# Side-chain changes in a nanobody designed against a Fic/DOC family protein

The target was a Fic/DOC family protein from Gammaproteobacteria.

Target sequence: PYDLLYWCALHQALFGDIYHWAGELRTIDISKGTTRFCNINRITPEANRLFNQLAQENYLVGLPYDSLIVKLAENYSDLNVIHPFREGNGRAQRLLFEHIIIN

Starting nanobody, numbered sequentially along the chain: QVQLVETGGGLVQAGGSLRLSCVASGGTISGYAMGWFRQAPGKERDFVAGISSDGGRTYYQDSVKGRFTISRDNAKNTVYLQMNSLKPEDTAVYYCKALRISRSRLYPVGAVWGRGTLVTVSS

Predicted structure:
Amino acid sequence: PYDLLYWCALHQALFGDIYHWAGELRTIDISKGTTRFCNINRITPEANRLFNQLAQENYLVGLPYDSLIVKLAENYSDLNVIHPFREGNGRAQRLLFEHIIIN
Amino acid sequence: QVQLVETGGGLVQAGGSLRLSCVASGGTISGYAMGWFRQAPGKERDFVAGISSDGGRTYYQDSVKGRFTISRDNAKNTVYLQMNSLKPEDTAVYYCKALRISRSRLYPVGAVWGRGTLVTVSS
């Protein structure tokens, strides 16, 4: 059930009173320090790939603890690279990930 | 619970246009973010287009940007996907999704899929 619409809806719920653009995908490339985030034309393809991969892995349910920790870190890092919004990516990403791990 | 039914699919030649409708019943789509997804044969279901709960924000998969337009009419409880300049790679079953997240709980209070409508684009 987790997908790009879900991510955008979380962002709007978090920031709808703060940013008039809450829930919108960014239209410019961004970076933080030396990290270049996903190109604007790759946000949707990479999000589709990542969420489909998570669904195929049954949202990591049933993994042994050590394997779970590694997979969580990898998925969190993959989400972070996408960075789909102008601002507020960190909080929206953490909330999305909390929803995923809680099931 | 809101229920969604997609219509408007069919066979169309490349370069043509179709308009998909997603009609809701059993509740209002007011307050729901709405989206279109598609699943090509042998492929996974991919996000295509979304529109915010207030209708002010739209966002699109890169490959359809400029060709597809999502819109909503809350009075008719309907969401549309206008598809222009269709290409064979647009062939898929198209699904409508409704999603509502409680702002106070930051948690989904409704998530619904439609049954899908087939769009076939011939060369």

All structures and binding effects described here were computed, and none has been confirmed by experiment.

## A33I

Introducing A33I improved predicted binding. In the binder's CDR1, A33 had only grazed target L5 and A9, whereas I33 packed against both and reached C8. The larger hydrophobic side chain probably filled spare room on this nonpolar helix face. The mutant became the baseline.

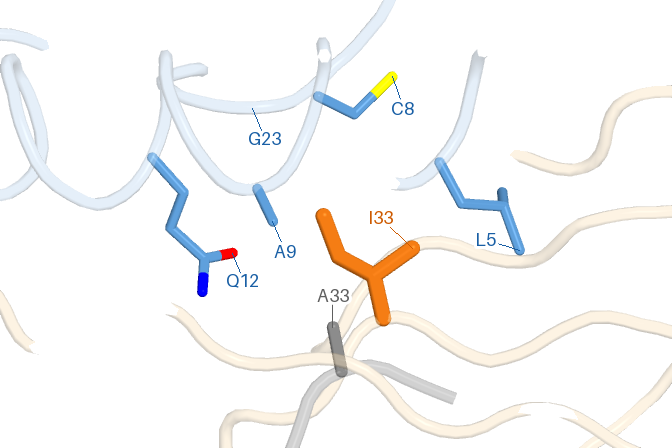
A33I near target L5, C8 and A9, with the old side chain in gray, the new one in orange and target residues in blue. Throughout, dashed lines are the polar contacts of just the one model drawn; the text counts only contacts that most of the models share.

## Y107R

For the Y107R mutant, predicted affinity rose. In CDR3, Y107 had made no lasting contact with the target, while R107 lay against target H99. The long, flexible arginine may have reached a surface that the rigid ring could not. The change was kept.

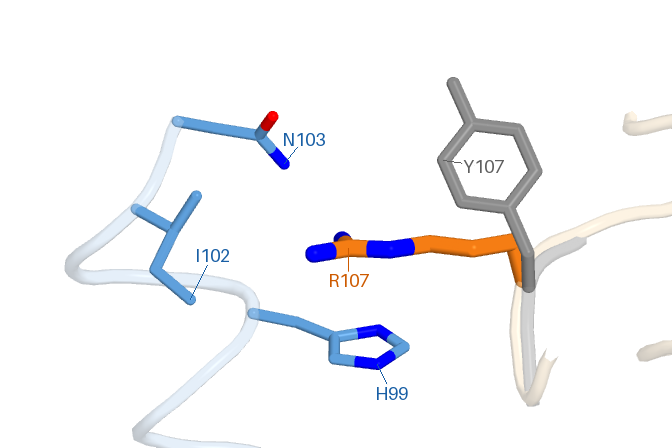
Y107R near target H99, I102 and N103.

## L99V and A111I

With L99V and A111I in place, the target was predicted to be engaged better than by the baseline. In CDR3, the smaller V99 kept the leucine's contacts with target Y6 and A9 but gave up L5. I111 packed on target Y6, where alanine had made no stable contact. Binder K97 also gained packing on target L5 and a hydrogen bond to the P1 backbone. Closer enclosure of the tyrosine ring was a plausible cause, although the changes were not tested separately. Both were carried forward.

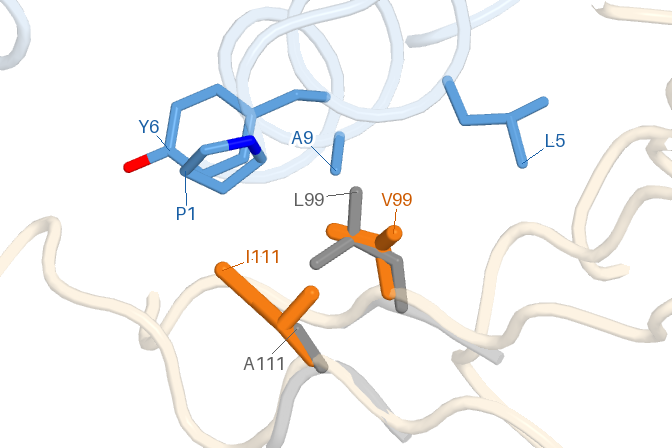
L99V and A111I near target P1, L5, Y6 and A9.

## R103I

Introducing R103I weakened predicted binding. In CDR3, R103 had lain along target A13 and G16 and formed a salt bridge with D17. The shorter, uncharged isoleucine only brushed A13 and D17, and binder R107 lost a hydrogen bond to target H99. This acidic site appeared to favor a long, positively charged partner, and R103 was retained.

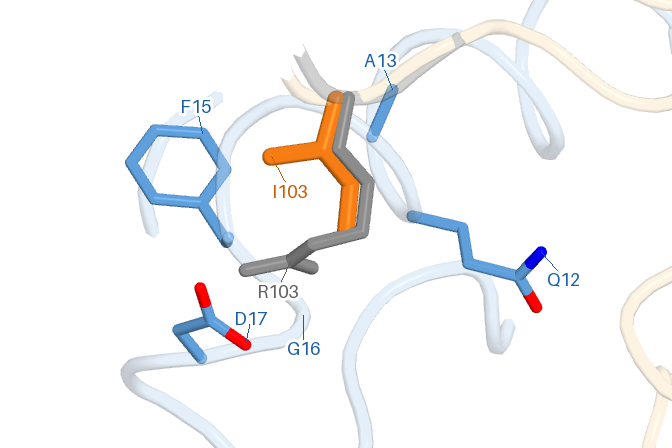
R103I near target A13, G16 and D17.

## I111F

For the I111F mutant, predicted affinity held about steady. The phenylalanine packed on target P1 instead of Y6, and binder K97 lost contact with target L5. One nonpolar contact seemed to substitute for another without net benefit, so the baseline kept I111.

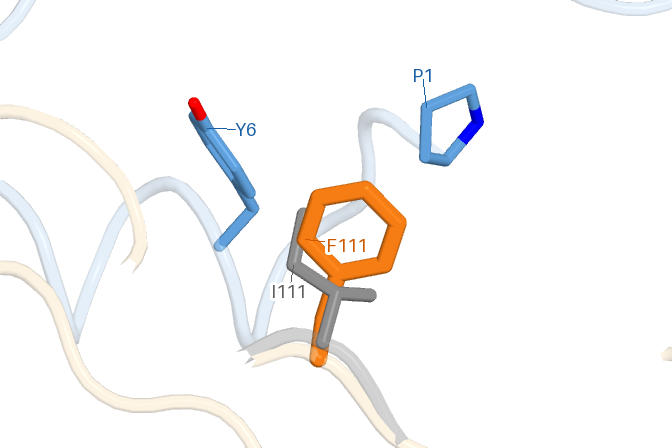
I111F near target P1 and Y6.

## R57I, S102R and R103S

With R57I, S102R and R103S in place, predicted binding was far weaker than for the baseline. In CDR2, I57 packed on target W21 and E24 but gave up the arginine's salt bridge with E24 and contact with T27. In CDR3, S103 kept only target A13, losing G16 and the D17 salt bridge. R102 found no stable partner, so the neighboring charge did not stand in for R103. The lost ion pairs probably contributed, consistent with R103I, and none of the changes was kept.

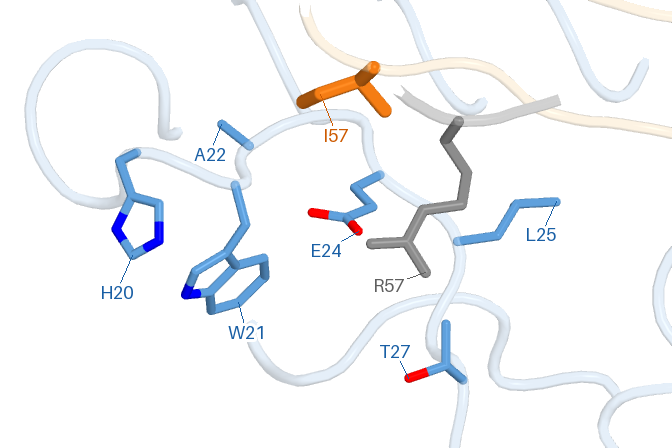
R57I near target W21, E24 and T27.

## I33F, D54G and R107N

Introducing I33F, D54G and R107N lowered predicted affinity. F33 kept the isoleucine's contacts and extended to target Q12 and G23, but the backbone of binder G31 lost its hydrogen bond to Q12. In CDR2, G54 removed a negative charge from beside target E24. The shorter N107 lost the arginine's hydrogen bond and packing with target H99. Crowding by the ring or the loosened H99 contact may have outweighed any relief of repulsion. The baseline was unchanged.

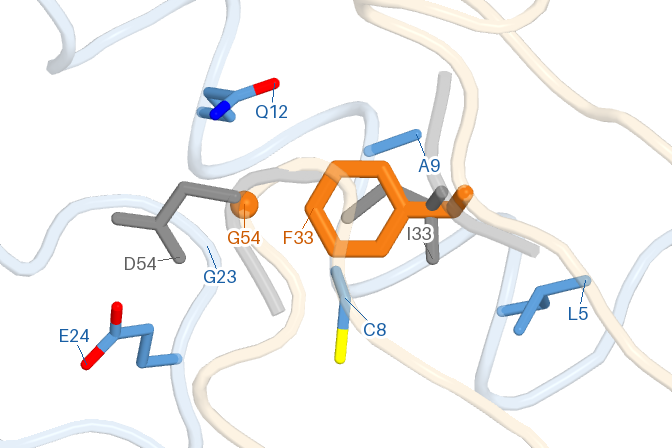
I33F and D54G near target L5, C8, A9, Q12, G23 and E24.

## S52L, S104G and I111N

For the mutant carrying S52L, S104G and I111N, predicted affinity declined. In CDR2, L52 packed on target G23 and E24, where serine had made only a glancing contact with E24. Binder position 104 had no lasting contact in either form. N111 stayed on target Y6 and added a hydrogen bond to the P1 backbone. Elsewhere, the bonds from binder G31 to target Q12 and binder D46 to target N52 disappeared, while binder E44 gained one to target Q56. These mixed shifts did not clearly explain the decline, and the mutant was discarded.

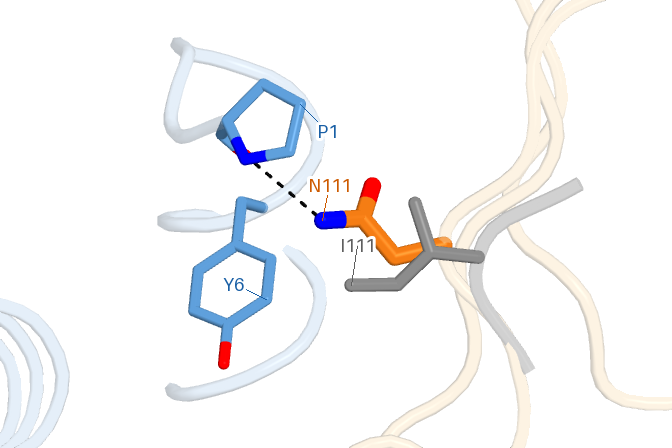
I111N near target P1 and Y6.

## G50W, S53W and R107L

With G50W, S53W and R107L in place, the target was predicted to be engaged far less well than by the baseline. In CDR2, W50 packed on target L5, C8, G23 and E24, where glycine had only skimmed L5, and binder I33 lost C8. W53 replaced the serine's hydrogen bond to target Q12 with packing, and binder G31 also lost its bond to Q12. L107 could not hydrogen bond to target H99 and hardly reached it. The bulky rings may have displaced well-fitted neighbors. All three changes were dropped.

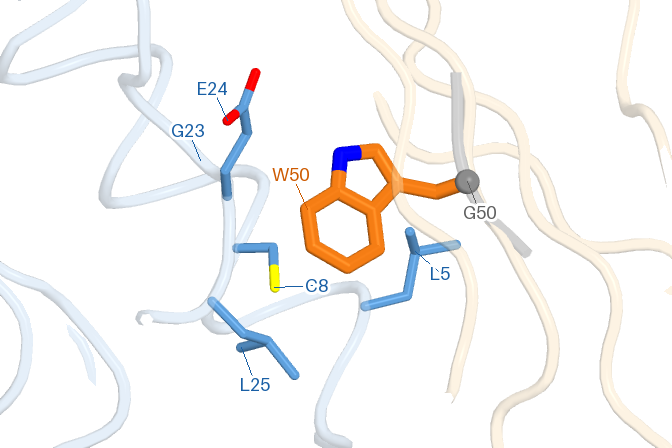
G50W near target L5, C8, G23 and E24, with the old binder laid onto the new pose.

## Y59Q

Introducing Y59Q reduced predicted binding. In CDR2, Q59 kept the tyrosine's packing on target L25 and added a hydrogen bond to the G23 backbone. However, binder G31 lost its bond to target Q12, and binder R57 lost contact with target T27. An aromatic ring probably suited the surface around L25 better than a flexible amide did, even with the new bond. Y59 stayed in the baseline.

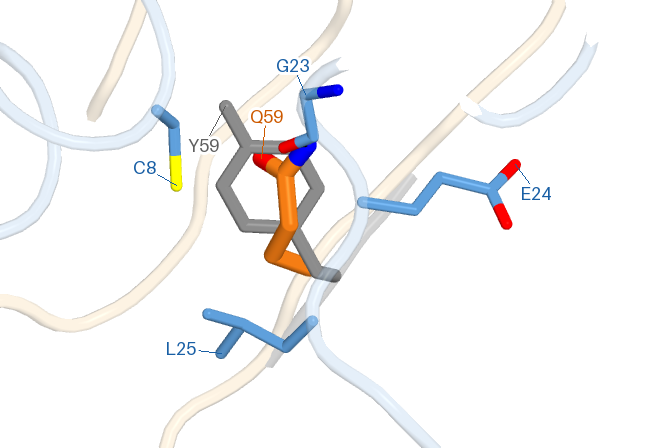
Y59Q near target G23 and L25, with the old binder laid onto the new pose.

## G31N, D54K and Y59F

For the mutant carrying G31N, D54K and Y59F, predicted affinity improved. N31 kept the backbone hydrogen bond to target Q12. K54 only grazed target H20, but the change removed the like charge beside E24. Binder S52 now hydrogen bonded to target E24, and binder R57 to the L25 backbone. F59, lacking the tyrosine hydroxyl, extended its packing from target L25 to L4, L5 and T44. Better nonpolar burial and reduced repulsion were both plausible causes, and the gain came even though binder R107 lost its bond to target H99. This mutant became the baseline.

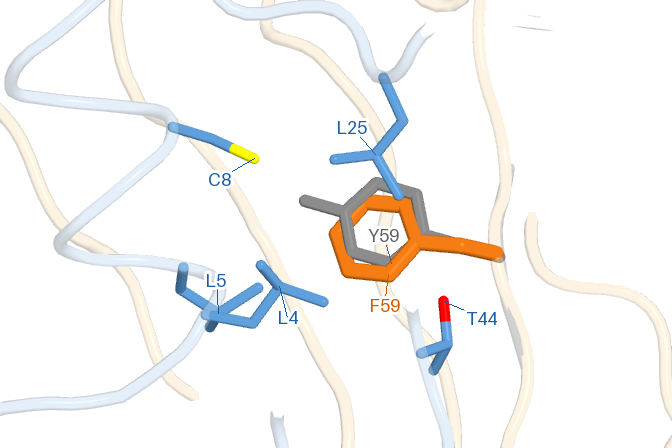
Y59F near target L4, L5, L25 and T44.

## S53D, F59K and R107K

With S53D, F59K and R107K in place, predicted binding fell far below that of the baseline. K59 touched target C8 and L25 but lost L4, L5 and T44. D53 still hydrogen bonded to target Q12, although binder N31 no longer did. K107, like the arginine before it, scarcely met target H99. Placing a charge in the hydrophobic patch was a likely cost, in line with Y59Q, but was not isolated. The changes were not kept.

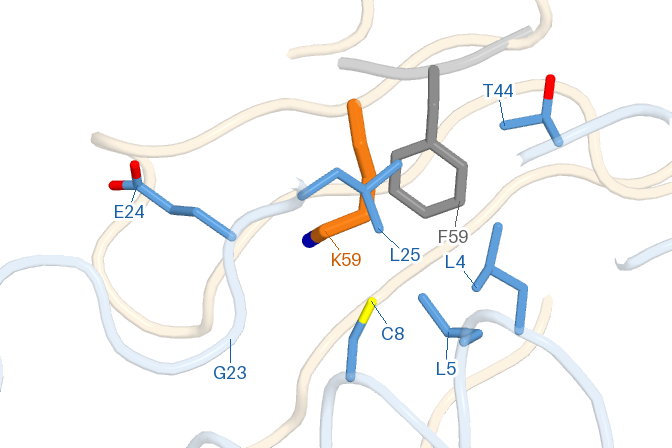
F59K near target L4, L5, C8, L25 and T44.

## I33D, K54D and V99T

Introducing I33D, K54D and V99T caused a large decline in predicted binding. The mutant could not be placed reliably on the target, so its contacts were unknown. In the baseline, I33 and V99 had together covered target L5, Y6, C8 and A9. A charge and a hydroxyl would be costly to bury there, and D54 would restore the acid near target E24. The baseline stood.

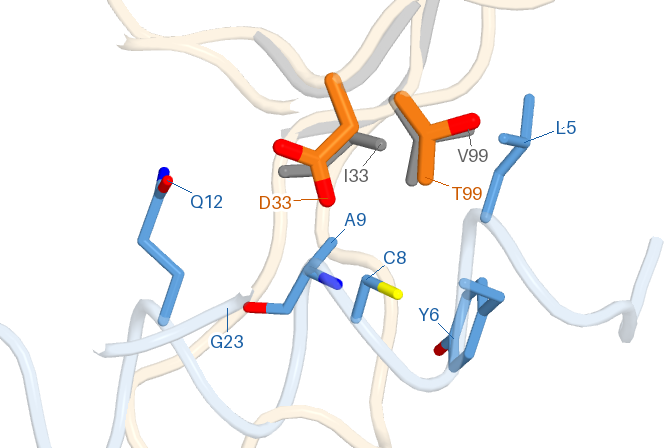
I33D and V99T near target L5, Y6, C8 and A9, with the mutant laid onto the earlier design's pose.

## N31G

For the N31G mutant, predicted affinity was essentially unchanged. Both residues bonded to target Q12 through the backbone, which needs no particular side chain. This suggested that the earlier three-change gain had come from D54K, Y59F or both. The baseline kept N31.

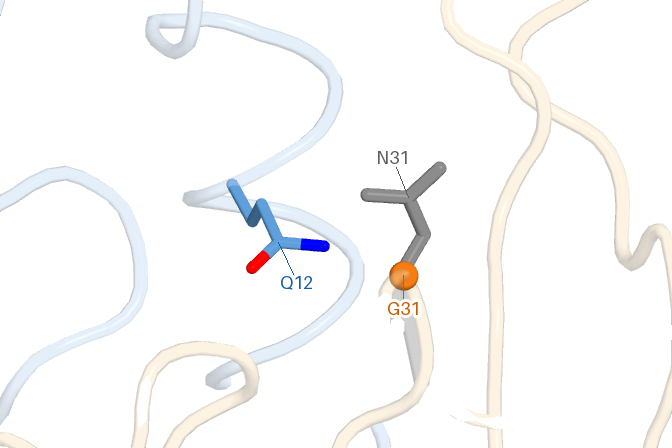
N31G near target Q12.

## K54S, S102M and I111Y

With K54S, S102M and I111Y in place, the target was predicted to be engaged less well than by the baseline. S54 brushed target E24 instead of H20, and binder S52 lost its hydrogen bond to E24. M102 made no lasting contact, where serine had just reached target A13. Y111 traded target Y6 for P1, as the tolerated phenylalanine had. Losing the positive charge near the acidic loop may have mattered, but the cause was unresolved. The mutant was set aside.

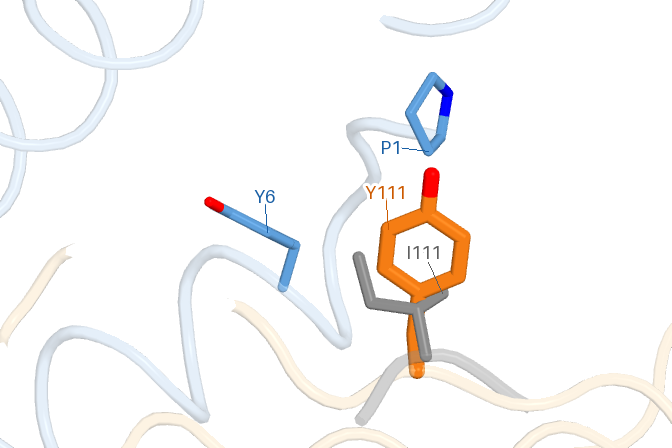
I111Y near target P1 and Y6.

## S52I and S53L

Introducing S52I and S53L left predicted binding about the same. I52 packed on target G23 and E24 without the serine's hydrogen bond, and L53 lost the bond to target Q12 and made no stable contact. Binder R57 lost its contacts with target L25 and T27, and binder F59 lost target T44. The contacts did not explain why these losses were tolerated. Both serines were retained.

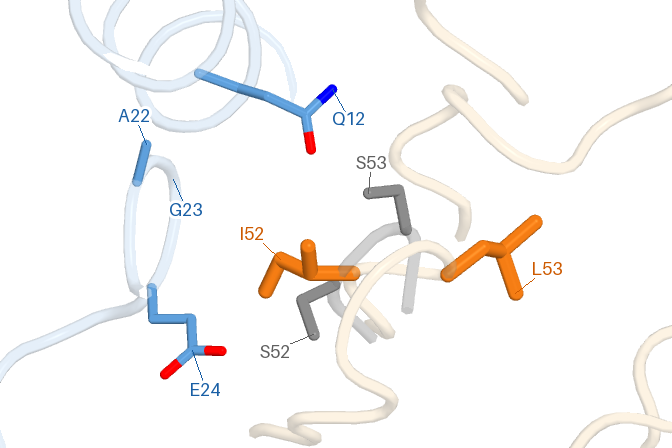
S52I and S53L near target Q12, G23 and E24.

## The best design

The best design combined G31N, A33I, D54K, Y59F, L99V, Y107R and A111I. It was predicted to bind far better than the starting nanobody, with a confidently modelled interface.

Final sequence: QVQLVETGGGLVQAGGSLRLSCVASGGTISNYIMGWFRQAPGKERDFVAGISSKGGRTFYQDSVKGRFTISRDNAKNTVYLQMNSLKPEDTAVYYCKAVRISRSRLRPVGIVWGRGTLVTVSS

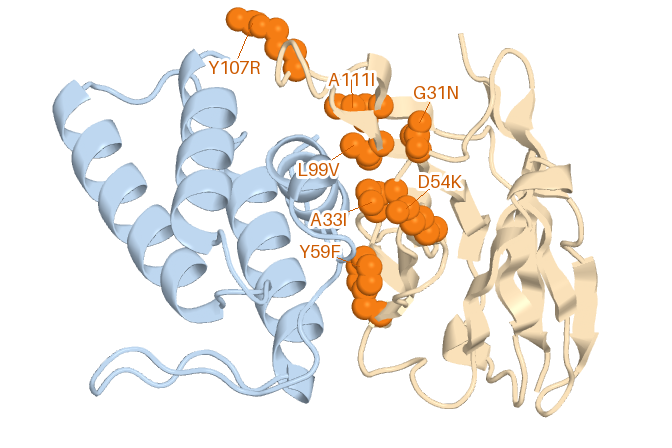
The final complex, with the target in pale blue, the binder in pale orange and the side chains that differ from the start as orange spheres.

## What the predictions favor for this target

The predictions favored a hydrophobic core over the target's first helix. Binder I33 and V99 covered target L5, Y6, C8 and A9, with I101, P108 and I111 also surrounding Y6. A nonpolar ring at binder position 59 suited target L4, L5, L25 and T44, while binder L106 covered target A13, L14 and L95.

Around this core, the favored side chains were basic. Binder R103 paired with target D17, K97 paired with target D3, and R57 and K54 lay near the target's E24 loop. Arginine was preferred to tyrosine at binder position 107, although its contact with target H99 was slight in the final design. Binder positions 31, 52, 53 and 111 tolerated some substitution.

The single changes argued against replacing R103 with a short nonpolar residue or the ring at position 59 with a polar chain. Less directly, the combined changes argued against charges at binder positions 33 and 59, an acid at 54, and tryptophans at 50 and 53. Extra contacts alone did not ensure better predicted binding, particularly when existing ones were lost.